The site on this DUF469 family protein from Burkholderiales posed a mixed chemical problem. A binder had to pair with the backbone of a glycine-rich strand, cover aromatic side chains on one side and aliphatic ones on a nearby helix, and accommodate the acids and arginines scattered among them.

Target sequence: MTDLLVLPPPKRSRSRRLRKKLHIGEFQVLGFDYELTWRVAPSIDVQDQFIDQLLENLVAPRALSLGGGVNCGFVAARRGSVTDADRAAFESWLGRWPDLAEIKVGPLRDAWYDEAP

Starting minibinder, 77 residues: HIWVRKKKVDDKNYAALWYPDKNGKPQPTPMYVPERYLAAGSFSGVVQDGDVRIDYRIEYNPKTDELELIEATQFFQ

In silico complex, binder last:
Amino acid sequence: MTDLLVLPPPKRSRSRRLRKKLHIGEFQVLGFDYELTWRVAPSIDVQDQFIDQLLENLVAPRALSLGGGVNCGFVAARRGSVTDADRAAFESWLGRWPDLAEIKVGPLRDAWYDEAP
Amino acid sequence: HIWVRKKKVDDKNYAALWYPDKNGKPQPTPMYVPERYLAAGSFSGVVQDGDVRIDYRIEYNPKTDELELIEATQFFQ
């Protein structure tokens, strides 16, 4: 009651429930993109094998999600954010493939604000 | 119902593929769509989100700058 002359501008804040629904603030979700250049265009069988192994060896055991293919994609986590360790594991695993001429794995970035319903 | 929506951020193209979970609630999975894919006019890929896998084929409409989902096959594991 003694601070009537202190009129800070009201900061509009969103409820925790709304911040969680919108994936902002403490609920921000991070992921990373990747882009691959093949030495020779992969056959359908090579593409299928690559995707199946990527899903089995990295995505599933790390509880991640993937949207993409043999040339590019985006990796996110099913809960929370991917970590720098997840990104490093992807980059290392991709480096095992001799058929890849170039591997570009992007920095962690927001997975949600770049997509609208 | 499964759909796709594109968005450009910081000169990169991203998208999300939306699919119904086992309770019917729409869930998005983000994707990266480099300019060369847009220039090619169509591309295919996979969404893997837990036990859900969706193999898709998408076309790009340069007149509207929109992605169109042409085919989607959903698998449960």

All structures and binding effects here were computed, and none was measured at the bench.

At the start, binder V46 and Q48 paired backbone to backbone with target G68 and L66. The binder's second and third strands lay around target D33 and F74, and its helix reached target E35 and N71. Each round made changes to the incumbent, the best binder so far.

Round 1 was K7R+Y14E. Binder K7 had grazed target Y113, D114 and E115, while Y14 had hydrogen-bonded to target D33 and R109 and rested against F74 and R109. The pair likely disfavored complex formation by a wide margin. E14 formed a salt bridge with target R109, and R7 only brushed target W112. The new ion pair may not have repaid the loss of the ring, especially with acidic target D33 nearby.

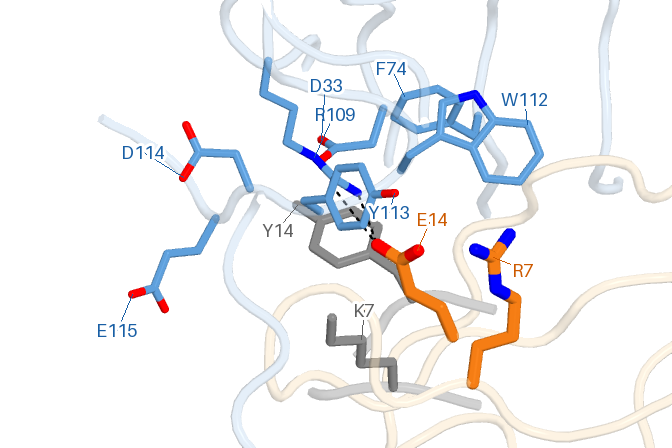
K7R+Y14E beside target D33, F74, R109 and W112, with old side chains in gray, new ones in orange and target residues in blue. The close-ups each come from a single predicted structure, whose polar contacts are dashed; the text follows the consensus of the predictions, so the two can differ.

Round 2 tried A15M+R53D. Binder A15 had no lasting contact, whereas R53 had formed a salt bridge with target D52 and leaned on L55. Against the target, this form was predicted to perform far worse than the incumbent. It could not be placed reliably, though turning a salt bridge into two facing acids was a plausible cause.

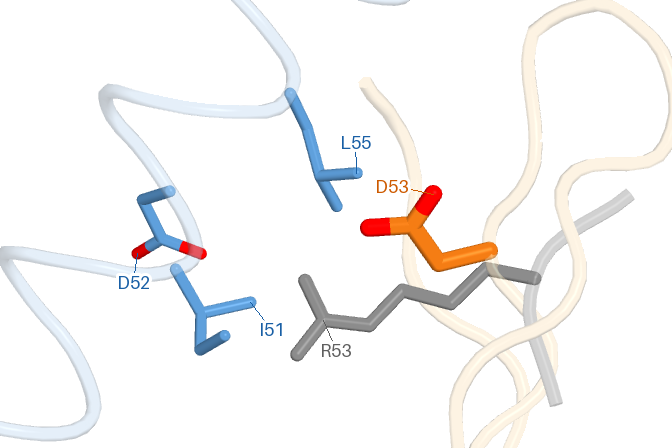
R53D overlaid on the earlier design's pose, near target I51, D52 and L55.

Round 3 combined K7Q+Y14E+D49A. Binder K7 had skimmed the target's tail, Y14 had bridged target D33 and R109, and D49 had touched target S65 and paired with R78. Following these changes, predicted binding was sharply reduced. No dependable pose emerged, so the removal of polar contacts at two separate sites remained only a suspected reason.

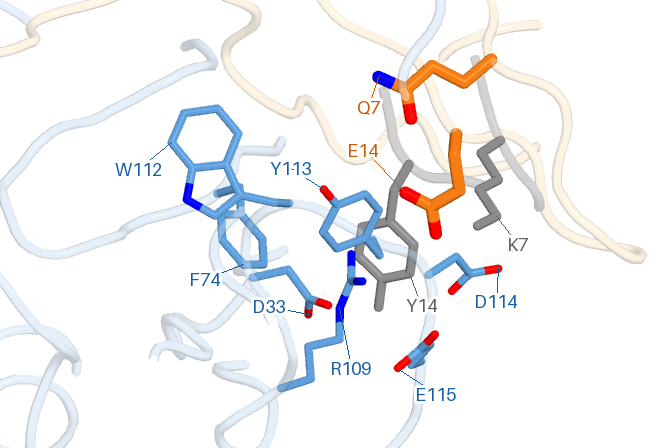
Y14E and K7Q near target D33, F74, R109 and W112 through E115.

Round 4 made Y14V+Y32F. Binder Y14 had sat against target F74 and R109, and Y32, on the third strand, against target D33 and G73. The variant was modelled as engaging the target much less strongly than the incumbent did. The binder shifted, with V14 on target Y113 and F32 on target D33 and F74, and binder K12 lost its salt bridge to target D33. Valine probably could not replace tyrosine's reach and hydrogen bonding, although neither change was isolated.

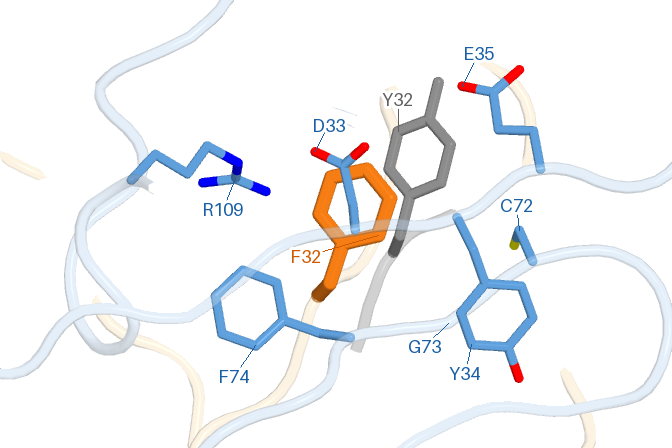
Y32F among target D33, C72, G73 and F74.

Round 5 introduced Y14F+Y32Q+G50D. The two binder tyrosines had both contacted target D33, and loop residue G50 had lightly touched target R78. The set likely disfavored complex formation heavily. Its position on the target was uncertain, leaving no contacts to distinguish the lost hydroxyl at 14, the lost ring at 32 and the altered loop.

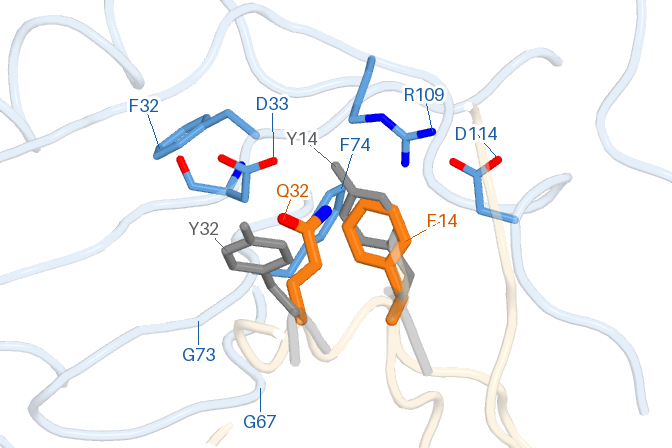
Y32Q and Y14F overlaid on the earlier design's pose, near target D33, G73, F74 and R109.

Round 6 changed the third strand with P30L+Y32F. Binder P30 had lain against target F74 and A111, and Y32 against target D33 and G73. This form performed far worse than the incumbent in the prediction. Both new side chains kept the same partners, so the contacts did not explain the drop. Proline's backbone constraint may have mattered.

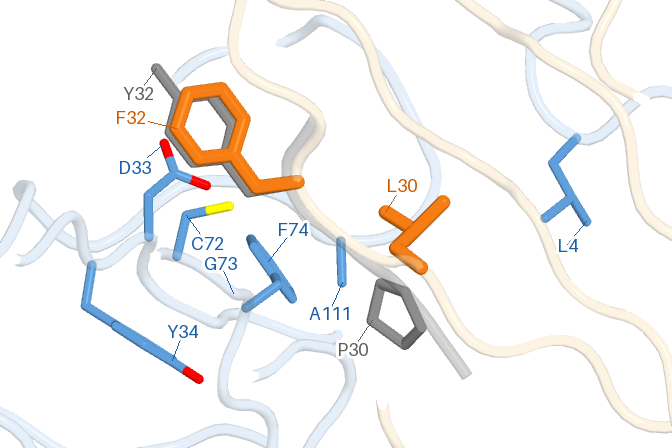
Y32F and P30L against target D33, G73, F74 and A111.

Round 7 was P28K+V46A. Binder P28 had rested on target W112, and V46 had touched target I51 while pairing with the G68 backbone. After these changes, computed binding was greatly reduced, and no trustworthy pose resulted. Alanine could in principle keep the backbone bond, so reduced nonpolar cover or the loss of proline seemed likelier causes.

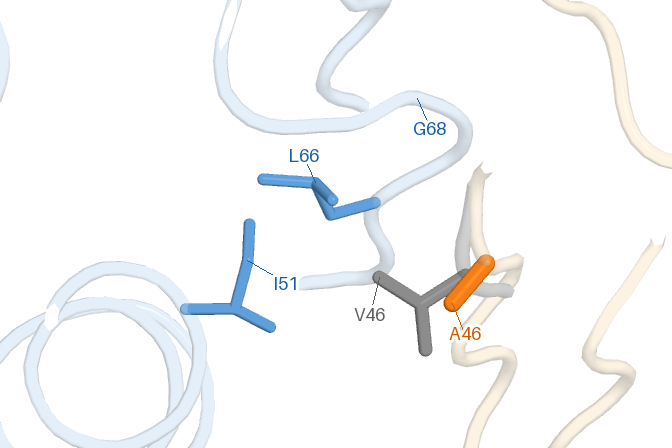
V46A beside target I51, L66 and G68.

Round 8 tested R5F+K7R+A16L on the first two strands. Binder R5 and A16 had made no consistent contact, and K7 only a faint one with the target's tail. The variant was expected to engage the target less strongly than the incumbent did. R7 hydrogen-bonded to the backbone of target W112, L16 settled against that same residue, and F5 found no steady partner. These added contacts left the decline unexplained.

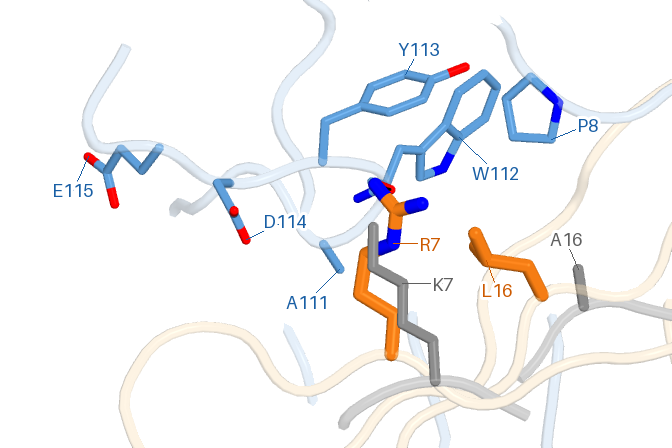
K7R and A16L near target A111, W112 and Y113.

Round 9 paired Y14Q+W18V on the second strand. Binder Y14 had contacted target D33, F74 and R109, while W18 had no regular partner. The pair likely disfavored complex formation. Q14 hydrogen-bonded to the backbone of target A111, V18 stayed unengaged, and binder M31, R36 and D49 each lost a contact. A flexible amide apparently substituted poorly for the ring, though removing tryptophan could also have affected the binder's fold.

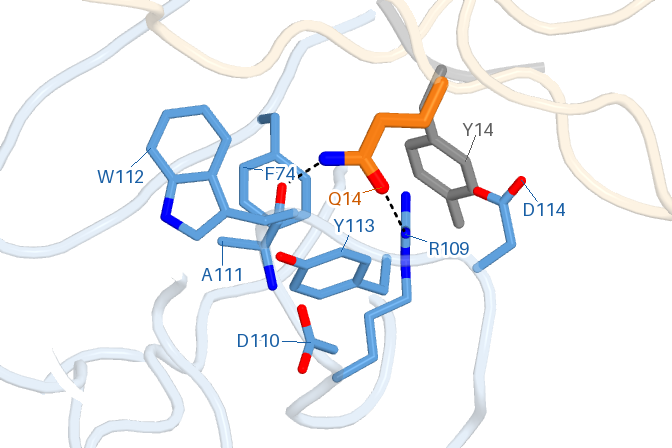
Y14Q near target F74, R109 and A111.

Round 10 brought Y14N+R36H. Binder Y14 had linked target D33 and R109, and helix residue R36 had formed a salt bridge with target E35 and a hydrogen bond to the N71 backbone. Following the substitutions, modelled binding was severely reduced. The pose was unresolved, but both replacements were shorter, and a mostly neutral histidine would be unlikely to keep the salt bridge.

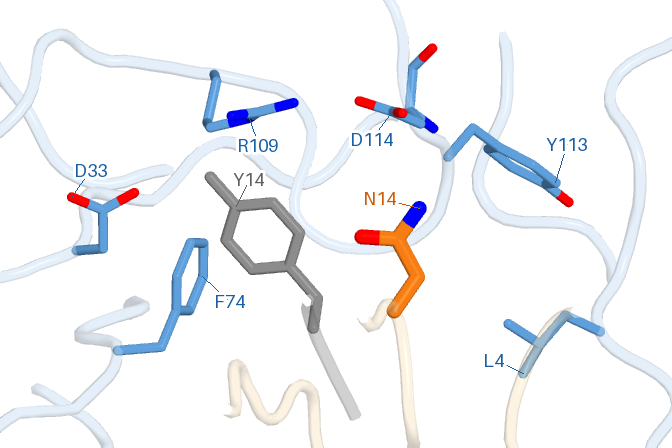
Y14N beside target D33, F74 and R109.

Round 11 tried A15V+Y32H. Binder A15 had lacked a steady partner, and Y32 had covered target D33 and G73. The variant was predicted to engage the target far less strongly than the incumbent did. The pose moved, V15 remained unengaged, and H32 merely grazed target G73 and F74. Binder K12 and Y14 lost their polar bonds to target D33, suggesting that the smaller, more polar ring seated this region poorly.

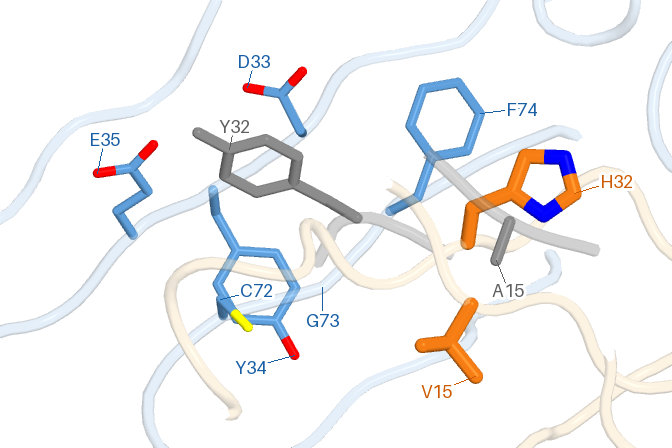
Y32H and A15V with target D33, C72, G73 and F74.

Round 12 made G45A+R53Y. Binder G45 had just reached target G68, and R53 had contacted target D52 and L55. The changes likely disfavored complex formation strongly. With no credible placement to inspect, crowding of the paired strands by a new methyl group and loss of the charge facing target D52 both remained possible.

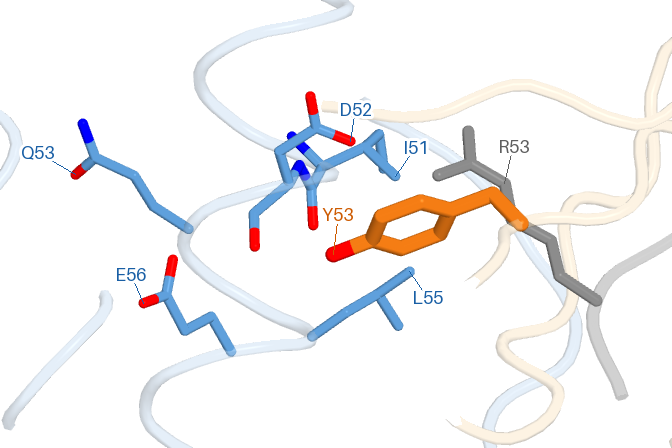
R53Y overlaid on the earlier design's pose, beside target D52, L55 and E56.

Round 13 was Y32F+Y37E. Binder Y32 had lain on target D33 and G73, while helix residue Y37 had hydrogen-bonded to target N71 and pressed against N71 and C72. Against the target, this form was predicted to perform far better than the incumbent, and it replaced the starting design. F32 kept the same partners, and E37 retained the hydrogen bond and the contact with target C72. Binder P34 now touched target E35, and binder R36 bonded to the backbone of target L36. A slimmer residue at 37 may have let the helix settle. Y32F had also appeared in two losing pairs, which pointed toward Y37E or the combination without separating them.

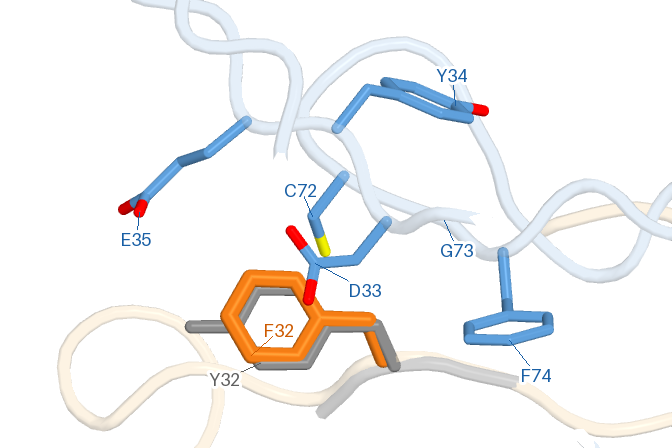
Y32F beside target D33, E35, C72, G73 and F74.

Round 14 applied K7Y+P34Y+E37H to that incumbent. Binder K7 had no stable contact, loop residue P34 had rested on target E35 and C72, and E37 had engaged target N71 and C72. Following these changes, predicted binding was much reduced. No pose could be trusted, though two bulkier rings might have crowded the surface around target C72.

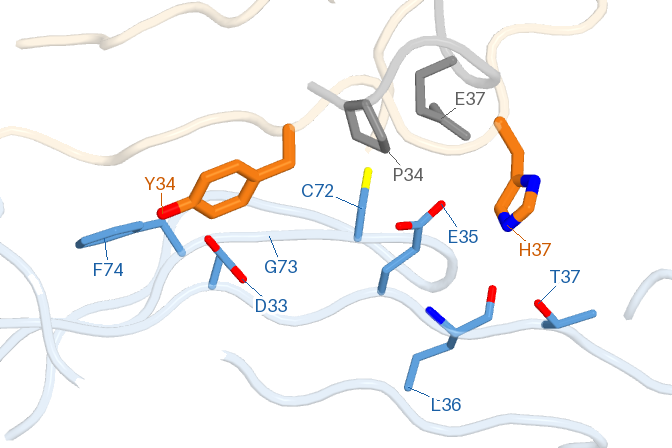
P34Y and E37H overlaid on the earlier design's pose, near target E35, L36 and C72.

Round 15 combined A15T+E37Y+D49E. Binder A15 had no persistent contact, E37 had hydrogen-bonded to target N71 and touched C72, and D49 had leaned on target S65. The variant was computed to engage the target far less strongly than the incumbent did, and its placement was unclear. This fitted a preference for glutamate over tyrosine at 37, but either companion change could have contributed.

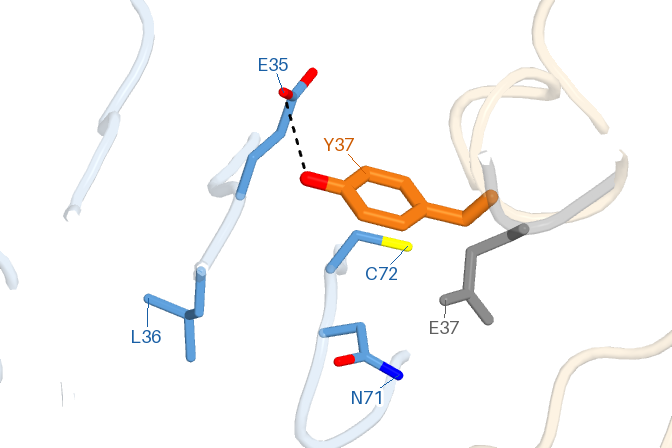
E37Y near target E35, L36, N71 and C72.

Round 16 tested K8L+G50N. Binder K8 had no regular partner, and G50 had brushed target R78. The pair likely left complex formation about the same and was not carried forward. N50 lay against target R78 and hydrogen-bonded to it, while L8 stayed unengaged. The new bond may have done little more than replace bonds to water.

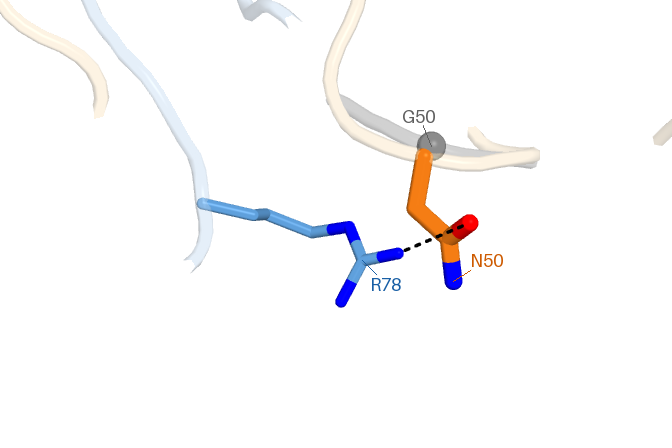
G50N beside target R78.

Round 17 introduced P34S+Q48Y+D49N. Binder P34 had touched target E35 and C72, Q48 had met target L55 while pairing with the L66 backbone, and D49 had rested on target S65. In the prediction, this form performed better than the incumbent and took its place. Y48 kept the backbone bond and spread over target L55, V59 and A60. S34 retained proline's partners, and N49 made a backbone hydrogen bond with target R78. Farther away, binder W3 reached target P117 and binder R5 formed a salt bridge with target D114, although binder R36 lost its bond to target N71. An aromatic ring covering an aliphatic patch was a plausible source of the gain, but the credit belonged to the three changes jointly.

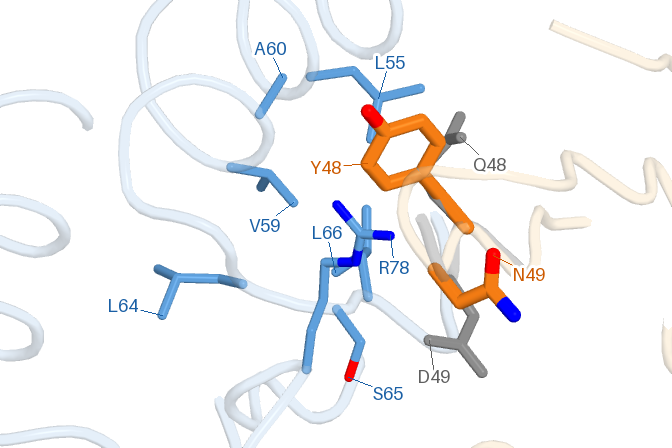
Q48Y and D49N among target L55, V59, A60, S65, L66 and R78.

Round 18 made Y14F+F32W. Binder Y14 had hydrogen-bonded to target D33 and R109 and also touched F74 and W112, while binder F32 had covered target D33 and C72 through F74. Following the pair, modelled binding was reduced. W32 extended to target Y34 and E35 and gained a backbone bond with G67. F14, however, lay on target Y113 instead, and binder W3 and R5 lost their hold on the target's tail. The missing hydroxyl may have cost more than the larger ring supplied.

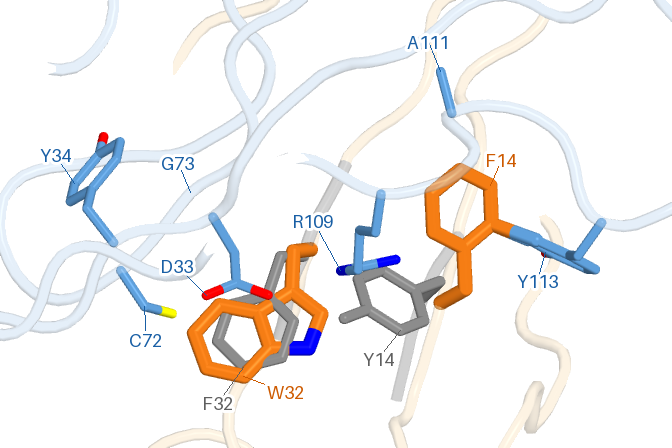
F32W and Y14F near target D33, Y34, C72, R109 and Y113.

Round 19 tried F32W+E37Q+N49V. Binder F32 had lain across target D33 and C72 through F74, E37 had hydrogen-bonded to target N71, and N49 had made its backbone bond with target R78. The variant was predicted to engage the target much less strongly than the incumbent did. The binder shifted, placing W32 on target D33, F74 and R109. Q37 touched target C72 and V49 touched target S65, both without the earlier hydrogen bonds, and binder W3 and R5 again let go. Extra bulk at 32, weaker polar anchoring or both could have displaced it.

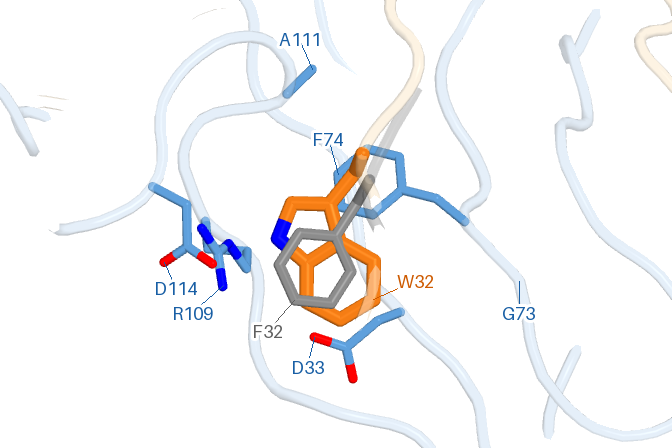
F32W with the old binder overlaid on the new pose, near target D33, G73, F74 and R109.

The best design overall came from round 17 and carried Y32F+P34S+Y37E+Q48Y+D49N. It was predicted to bind far better than the start, with a confidently modelled interface.

Final sequence: HIWVRKKKVDDKNYAALWYPDKNGKPQPTPMFVSERELAAGSFSGVVYNGDVRIDYRIEYNPKTDELELIEATQFFQ

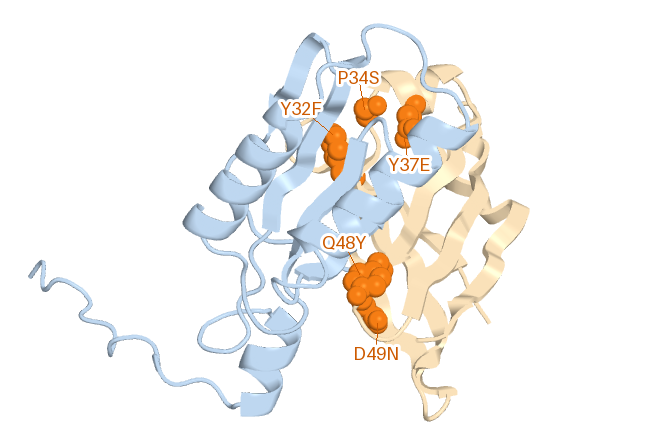
The whole final complex, with the target in pale blue, the binder in pale orange and side chains that differ from the start as orange spheres.

The predictions favored a binder with an aromatic center: tyrosine at 14 to cover target F74 and hydrogen-bond to target D33 and R109, phenylalanine at 32 over target G73, and proline at 30 alongside. They favored glutamate at binder position 37, facing target N71 and C72, in combination with that phenylalanine. Along the paired strand, the preferred design kept the backbone bonds of V46 and Y48 and used their side chains to cover target I51, L55, V59 and A60, with serine at binder position 34 and asparagine at 49 in the loops. Complementary charges surrounded these patches, with binder R5, K12, R36, D51 and R53 meeting target D114, D33, E35, R78 and D52, respectively.

Because changes always came in groups, the cautions were inferences. The predictions went against every variant that replaced binder Y14, removed the arginine at 36 or 53, gave up the proline at 28 or 30, shortened V46, put tyrosine at 34, or put glutamine, histidine or tryptophan at 32. Extra contacts at the rim, on target W112 or R78, were not enough to improve predicted binding.